# Designing a minibinder against an SMI1/KNR4 family protein

The target is an SMI1/KNR4 family protein from Actinomycetes.

Target sequence: MNKANYSERLAPAGLIFLGLMGRESPLVPPTLAALAPGYPPESGAWPRAVVGTDVPDFIAIANAGWFEISLRGGLVVDDREFLVAVEISEGDWWWAHVKLAECWDMMGAGSAAALGTGFGVPDFAMLSLAGDVIVCGTAGGDMIGAVVVNKFHDLTGLRELADWKAGWPGTPQQERHAARRWLESIDH

Starting binder sequence: LHLSKRRRRGVIEEIPFYTYKAVKKGIPLENSIFREVATLIGNDQVDYLSQYSDQELADLLKEVKGLF

Computed backbone of the complex, before any changes:
């Protein structure tokens, strides 16, 4: 994967690259944030906005859904700035600080580029600047969309996974440190 | 089923996590694949699981999570 020029990598989505967050920041690691939707809330379900890929204009509908749920959930606020997971080097993910441009396309051009699986479907993780709201792209079967996860420091399962990763010999050292730092930040 | 490199790696990491939890809770591992994962450590678990397809890994994760 090309690791250079985050601006070029994010431009297809309409995301203006402002810089990488400091690695010492006590933020949920991007790899854990991407898994957070799989850890359901104690009651109800995480808010979702999804559309079938057989629906006319499904990209536009999915983009509108992402924006609506991101506004409602608190990812996108007045300054239009948030964090998006980027690969720094092979297997090393961190948070890029971005601004949402006037023209944007998360589910189409963005997901065909850095925000997708490499097969043109959404596969992104986003975090509010405050570090308390996760928004992930989702795809399954014949649908695409987005899901919002909040209050995720209260998710016992996600915290257990973080603790496991922090101690698991298969986890790269930088990721182990990031997981430990995040857990320490929420334990006091 | 196509998993991105990141999603595939995440599944490969979660399978040992849930296998370990099952062992610690005394939940029997009837599927021999999880028993093999339980005998391996770290990157040996990654190497073992890397032989499976994206769909097989997704199914394995669903199965091991379903023990709980």
């Amino acid at each position: 994967m090309n690791k250079a020029n985050y601006s070029e990598r994010l431009a297809p989505a309409g995301l203006i690259f402002l810089g990488l967050m400091g690695r010492e920041s006590p933020l949920v690691p991007p790899t854990l944030a991407a898994l957070a939707p799989g850890y359901p809330p104690e009651s109800g379900a995480w808010p979702r906005a999804v559309v079938g890929t057989d629906v006319p204009d499904f990209i536009a509908i999915a983009n509108a859904g992402w924006f609506e749920i991101s506004l409602r959930g608190g990812l996108v606020v007045d300054d239009r700035e948030f964090l998006v997971a980027v690969e720094i080097s092979e297997g090393d993910w961190w948070w890029a600080h971005v601004k949402l441009a006037e023209c944007w396309d998360m589910m189409g051009a963005g997901s065909a580029a850095a925000l997708g699986t490499g097969f043109g479907v959404p596969d992104f993780a986003m975090l509010s600047l405050a570090g308390d709201v996760i928004v992930c792209g989702t795809a399954g079967g014949d649908m695409i969309g987005a899901v919002v996860v909040n209050k995720f420091h209260d998710l016992t399962g996600l915290r257990e996974l973080a603790d496991w990763k922090a101690g698991w010999p298969g986890t790269p050292q930088q990721e182990r440190h990031a997981a430990r730092r995040w857990l320490e930040s929420i334990d006091h | 089923l196509h998993l991105s490199k990141r999603r595939r790696r995440g599944v490969i990491e979660e399978i040992p996590f849930y296998t370990y939890k099952a062992v610690k809770k005394g939940i029997p591992l009837e599927n021999s694949i999880f028993r093999e994962v339980a005998t391996l450590i770290g990157n040996d678990q990654v190497d073992y699981l890397s032989q499976y397809s994206d769909q097989e890994l997704a199914d394995l994760l669903k199965e091991v999570k379903g023990l709980f």

All structures and outcomes here are model-based predictions, untested by experiment.

## Mutant 1

How do the binder replacements Arg6Asn and Glu13Lys affect complex formation?

Result: Complex formation is predicted to be strongly disfavoured, with no reliable placement of the binder. In the parent, the best design so far, helix 1 residues Arg6 and Glu13 form salt bridges with target Asp123 and Lys165, respectively. Removing one charge and reversing the other probably disrupts these pairings, though their shares are unknown.

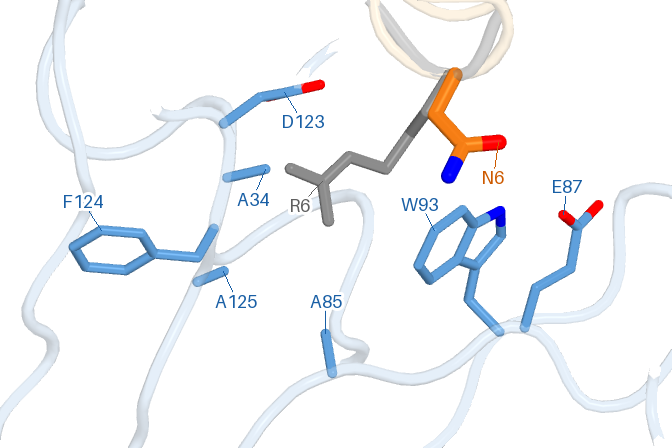
Arg6Asn, overlaid on the parent's pose, with the old side chain gray, the new one orange and target residues, including Trp93 and Asp123, blue. Throughout, dashed lines are the polar contacts of just the one model drawn; some don't hold up in repeat predictions, and the text doesn't count them.

## Mutant 2

What effect does Phe17Met have on binding?

Result: Very unfavourable: predicted binding suffers greatly. In helix 1, Phe17 rests against target Glu160, Leu161 and Trp164. Methionine loses Glu160, and new contacts elsewhere do not compensate. A flexible chain may fill this site less well than a flat ring.

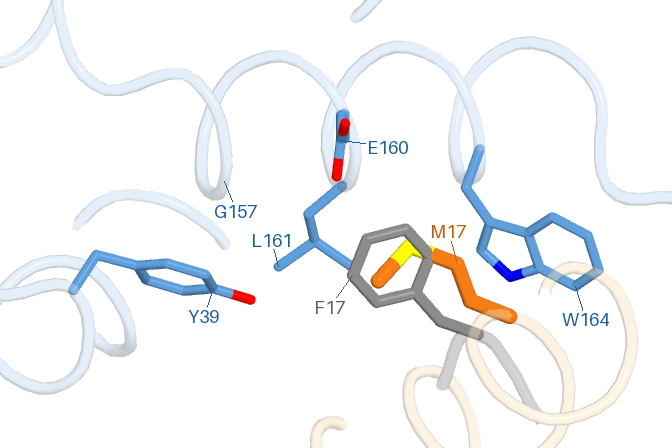
Phe17Met beside target Glu160, Leu161 and Trp164.

## Mutant 3

Is the Val46Gly mutant going to bind worse?

Result: Yes, it is predicted to bind worse. Val46, in helix 3, lies against target Trp168, whereas glycine makes no lasting contact. Binder Ser4 also leaves target Thr117. Glycine probably costs hydrophobic packing and may loosen the helix.

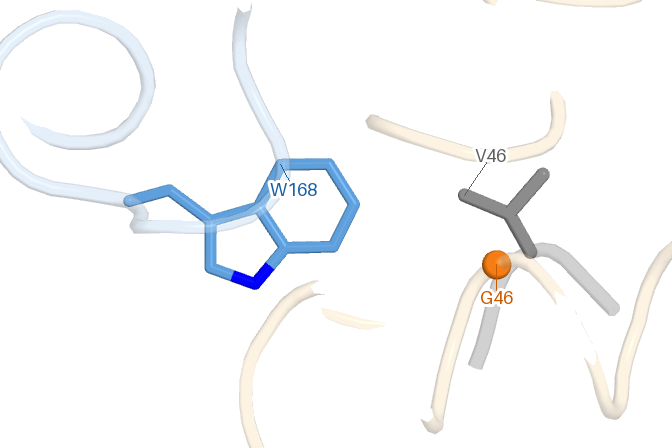
Val46Gly beside target Trp168.

## Mutant 4

What outcome would you predict for Ser4Asn?

Result: Complex formation is predicted to be disfavoured. Asparagine keeps this loop position's hydrogen bond to target Asp123 but loses its packing against target Thr117. The larger side chain may fit less comfortably.

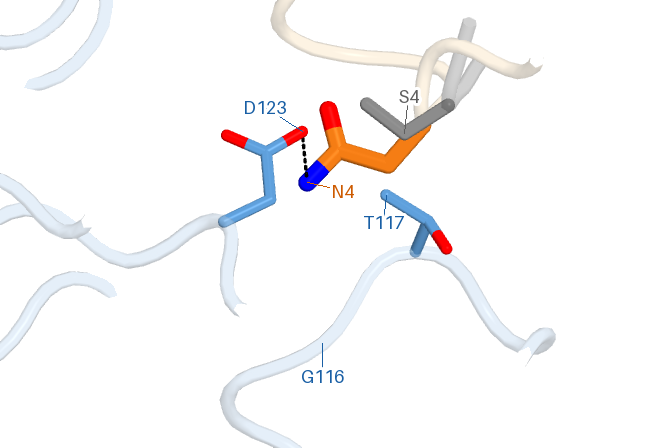
Ser4Asn near target Thr117 and Asp123.

## Mutant 5

How would you characterise the effect of Gly10Ser?

Result: Favourable: predicted binding improves, and this mutant becomes the parent. Gly10, in helix 1, has no persistent target contact, while serine reaches target Leu35. Binder Arg6 and Pro16 gain packing, and Ser4 and Glu14 lose some. Serine plausibly fills a small gap and steadies the helix.

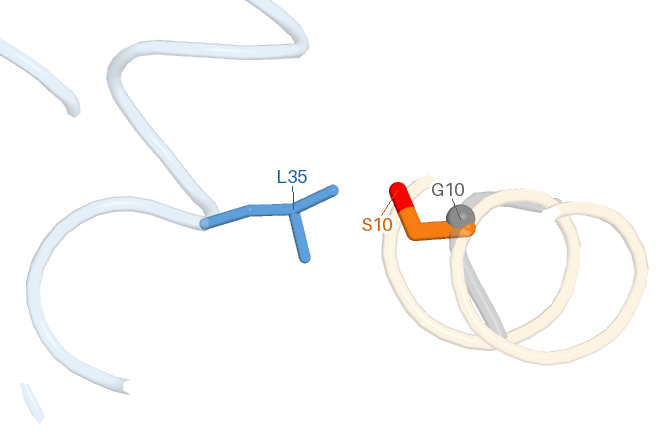
Gly10Ser beside target Leu35.

## Mutant 6

Will Leu3Phe weaken binding?

Result: Yes, predicted binding is far worse. Both side chains at this loop position only graze target Phe119. Binder Arg7 loses its hydrogen bond to the backbone of target Gly137, while binder Gln45 gains packing on target Trp168. These shifts do not clearly explain so large a drop.

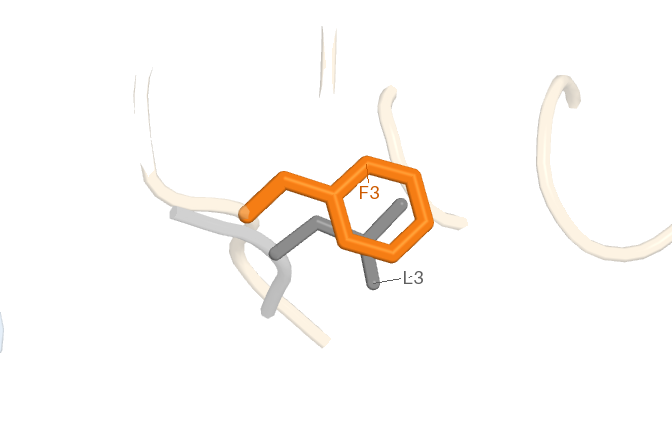
Leu3Phe, with no target residue near enough to be drawn.

## Mutant 7

What do Arg7Lys and Gly42Pro do to complex formation?

Result: It is predicted to be heavily disfavoured, and no dependable pose emerges. In helix 1, Arg7 forms a salt bridge with target Asp123 and a hydrogen bond to the target's Gly137 backbone. Binder Gly42, in a loop, skims target Trp168, Pro169 and Gly170. Lysine has fewer hydrogen-bond donors and proline restricts the backbone, so either could contribute.

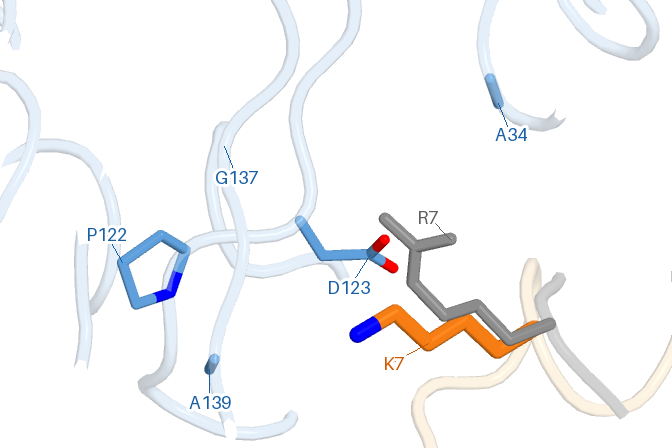
Arg7Lys near target Asp123 and Gly137.

## Mutant 8

What is the combined effect of Leu3Phe and Lys24Arg?

Result: Very unfavourable: predicted binding falls sharply, and the binder's position becomes uncertain. In the parent, Leu3 hardly meets the target and Lys24, in helix 1, has no steady contact. Given mutant 6, Leu3Phe may be enough to account for the loss.

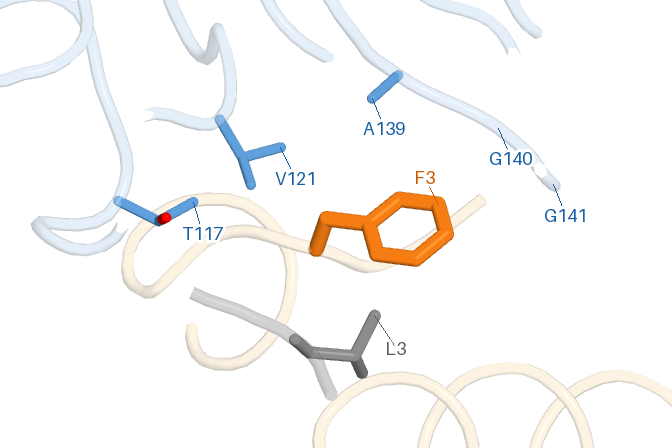
Leu3Phe near target Thr117, Val121 and Ala139.

## Mutant 9

Is a binder carrying Leu3Asp and Arg7Tyr going to bind worse?

Result: Yes, far worse, according to the prediction. Asp3 only brushes target Thr117, and Tyr7 makes marginal contact with target Asp123, without arginine's salt bridge or backbone hydrogen bond. Binder His2 also leaves target Phe119. Losing the positive charge is a likely contributor, but it is not isolated.

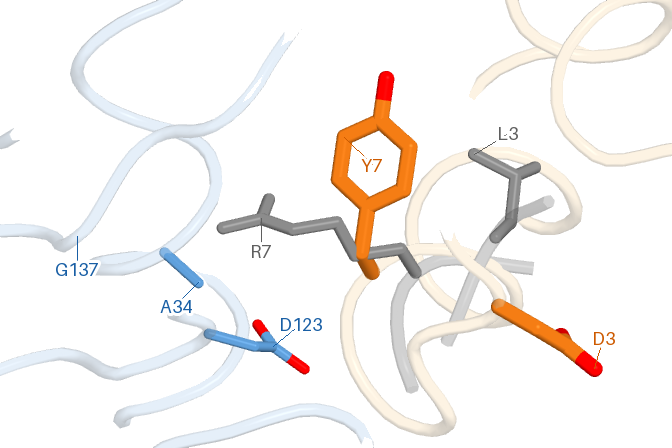
Arg7Tyr and Leu3Asp, with target Ala34, Asp123 and Gly137.

## Mutant 10

How does complex formation respond to Lys5Phe and Arg7Ile?

Result: It is predicted to be strongly disfavoured. The salt bridges from binder Lys5 to target Glu90 and from binder Arg7 to target Asp123 disappear, and both new side chains scarcely reach Asp123. Hydrophobic residues at this end of helix 1 appear poorly matched to the acidic surface opposite.

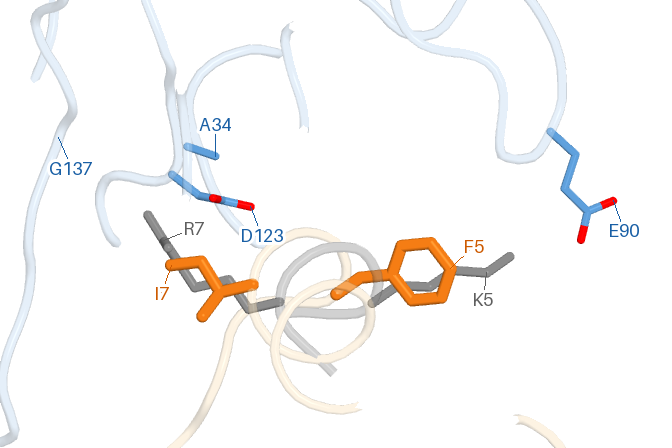
Arg7Ile and Lys5Phe near target Glu90 and Asp123.

## Mutant 11

How would you characterise Glu13Ala together with Tyr20His?

Result: Neutral: predicted binding is essentially unaltered, and the parent is retained. Ala13 still touches target Trp168 but gives up the salt bridge to target Lys165 and the like-charge approach to target Glu175. Further along helix 1, His20 packs against target Trp164, which Tyr20 only grazes in this parent. These gains and losses may cancel.

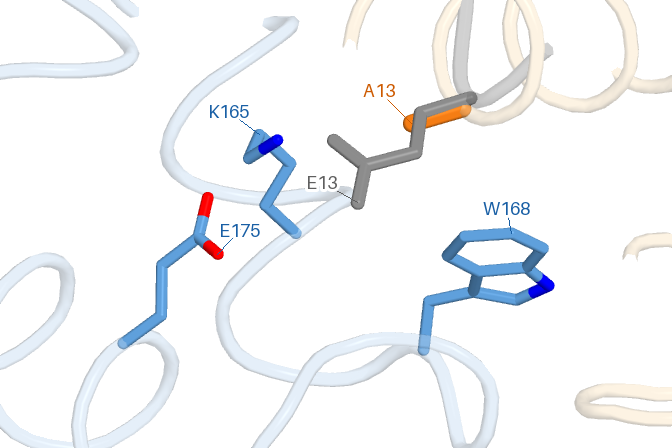
Glu13Ala near target Lys165, Trp168 and Glu175.

## Mutant 12

Will Ser4Phe with Arg7His bind worse?

Result: Yes, it is predicted to bind much worse, with no trustworthy pose. The parent's Ser4 touches target Phe119 and hydrogen-bonds to target Asp123, which also pairs with Arg7. Phenylalanine cannot make that hydrogen bond, and histidine is shorter than arginine and mostly uncharged, so both may undermine the hold on Asp123.

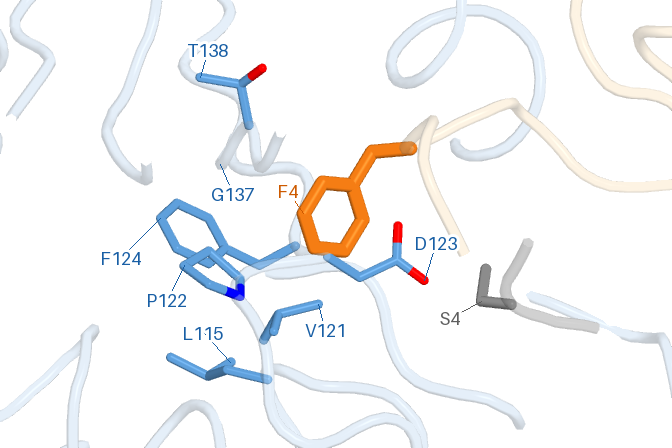
Ser4Phe, overlaid on the parent's pose, near target Val121, Pro122 and Asp123.

## Mutant 13

What outcome would you predict for Phe17Tyr?

Result: Complex formation is predicted to be greatly disfavoured. Tyrosine keeps phenylalanine's contacts with target Glu160, Leu161 and Trp164, so these do not explain the drop. Binder Arg6 loses packing on target Asp123, and Arg7 its bond to target Gly137. The added hydroxyl may be hard to accommodate.

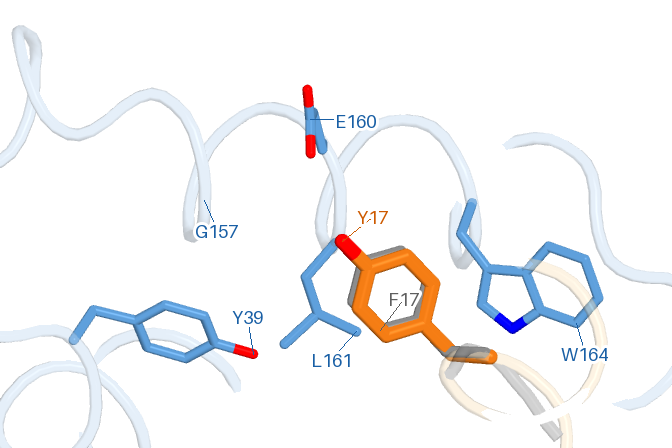
Phe17Tyr beside target Glu160, Leu161 and Trp164.

## Mutant 14

What effect do Arg7Lys and Ser10Asn have on binding?

Result: Unfavourable: predicted binding suffers. Asn10 touches target Leu35, as serine does. Lys7 lies against target Asp123 but forms neither the salt bridge nor the hydrogen bond to target Gly137. Positive charge alone may be insufficient here, although Ser10Asn could share responsibility.

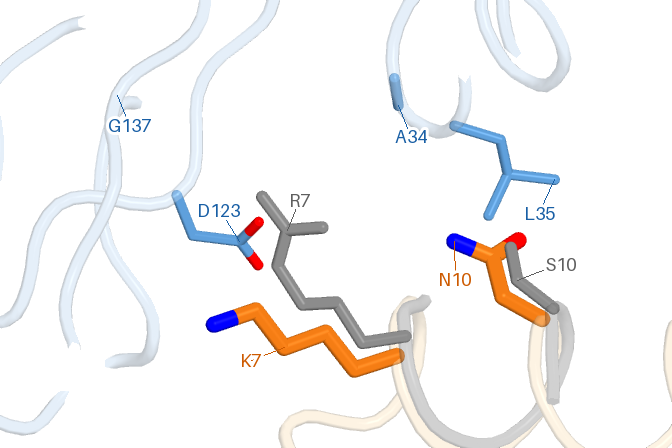
Arg7Lys and Ser10Asn near target Leu35, Asp123 and Gly137.

## Mutant 15

Do Arg6Lys and Glu13Lys make binding worse?

Result: Yes, far worse in the prediction, which leaves the binding mode unresolved. The parent's Arg6 packs against target Trp93 and engages Asp123 through both side chain and backbone, which lysine may not reproduce. As in mutant 1, Lys13 could also repel target Lys165. Neither replacement is tested alone.

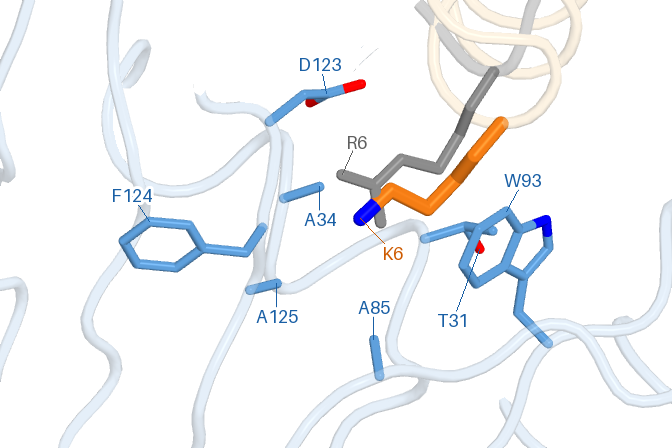
Arg6Lys near target Trp93 and Asp123.

## Mutant 16

How do Glu14Leu and Pro16Ile affect complex formation?

Result: Complex formation is predicted to be favoured, and this mutant becomes the parent. Leu14 keeps contact with target Leu35 and adds Leu161, giving up glutamate's hydrogen bond to target Tyr39. Ile16, like proline, rests on target Trp164 and Trp168. Binder Tyr18 and Arg7 lose hydrogen bonds to target Tyr39 and Gly137, respectively. Leucine may suit its nonpolar neighbours better, and removing proline may stabilise helix 1, but the credit cannot be divided.

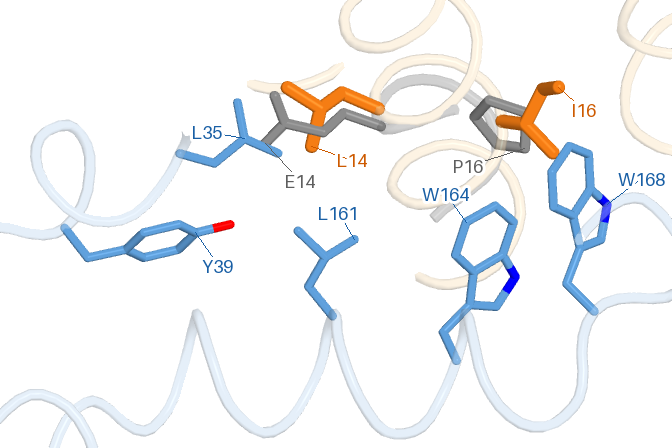
Glu14Leu and Pro16Ile with target Leu35, Tyr39, Leu161, Trp164 and Trp168.

## Mutant 17

How would you characterise the effect of His2Lys?

Result: Neutral: predicted binding is about the same, so the parent stays. Both side chains at this loop position lie against target Phe119, suggesting that the contact does not need a ring.

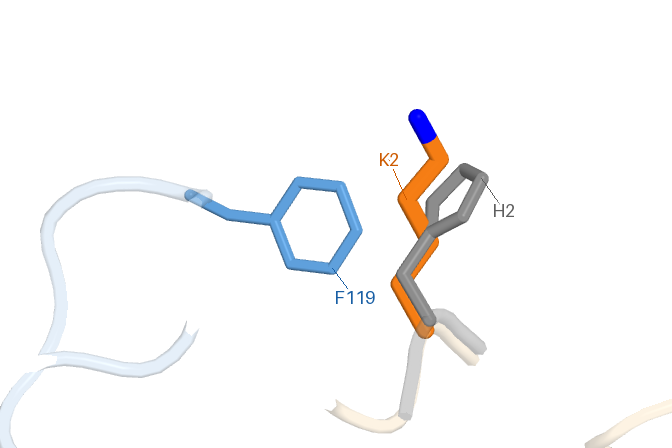
His2Lys beside target Phe119.

## What the target wants from a binder

The best design is mutant 16, carrying Gly10Ser, Glu14Leu and Pro16Ile. It has a confidently modelled interface and is predicted to bind far better than the starting design.

Final sequence: LHLSKRRRRSVIELIIFYTYKAVKKGIPLENSIFREVATLIGNDQVDYLSQYSDQELADLLKEVKGLF

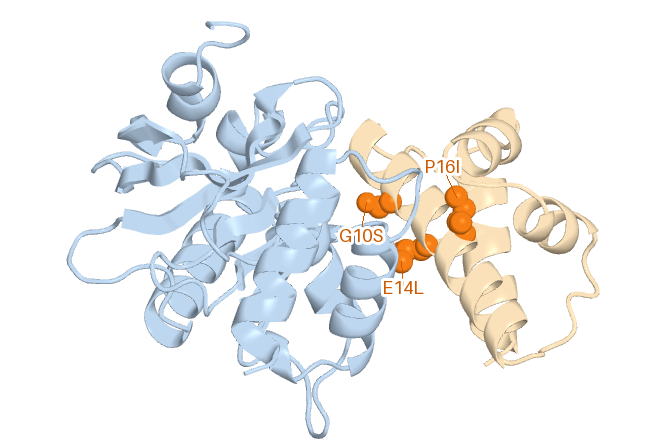
The whole final complex, with the target pale blue, the binder pale orange and side chains that differ from the start as orange spheres.

The predictions favour a binder whose first helix serves two kinds of surface. At its start, binder Lys5 pairs with target Glu90, and Arg6 and Arg7 with target Asp123, supported by the small, polar Ser4. Every mutant replacing either arginine fares worse, even with lysine, though each carries a second replacement.

Further along, the predictions favour nonpolar packing against target Leu35, Leu161, Trp164 and Trp168. Binder Leu14 and Ile16 work as a pair, position 17 prefers phenylalanine to methionine or tyrosine, and Val46 contributes from helix 3. Position 10 prefers serine to glycine.

Binder position 2 tolerates lysine, and Ala13 is tolerated alongside His20. The models argue against phenylalanine at position 3, asparagine at 4 and glycine at 46 and, less certainly, against lysine at 13 or hydrophobic residues in place of the basic cluster.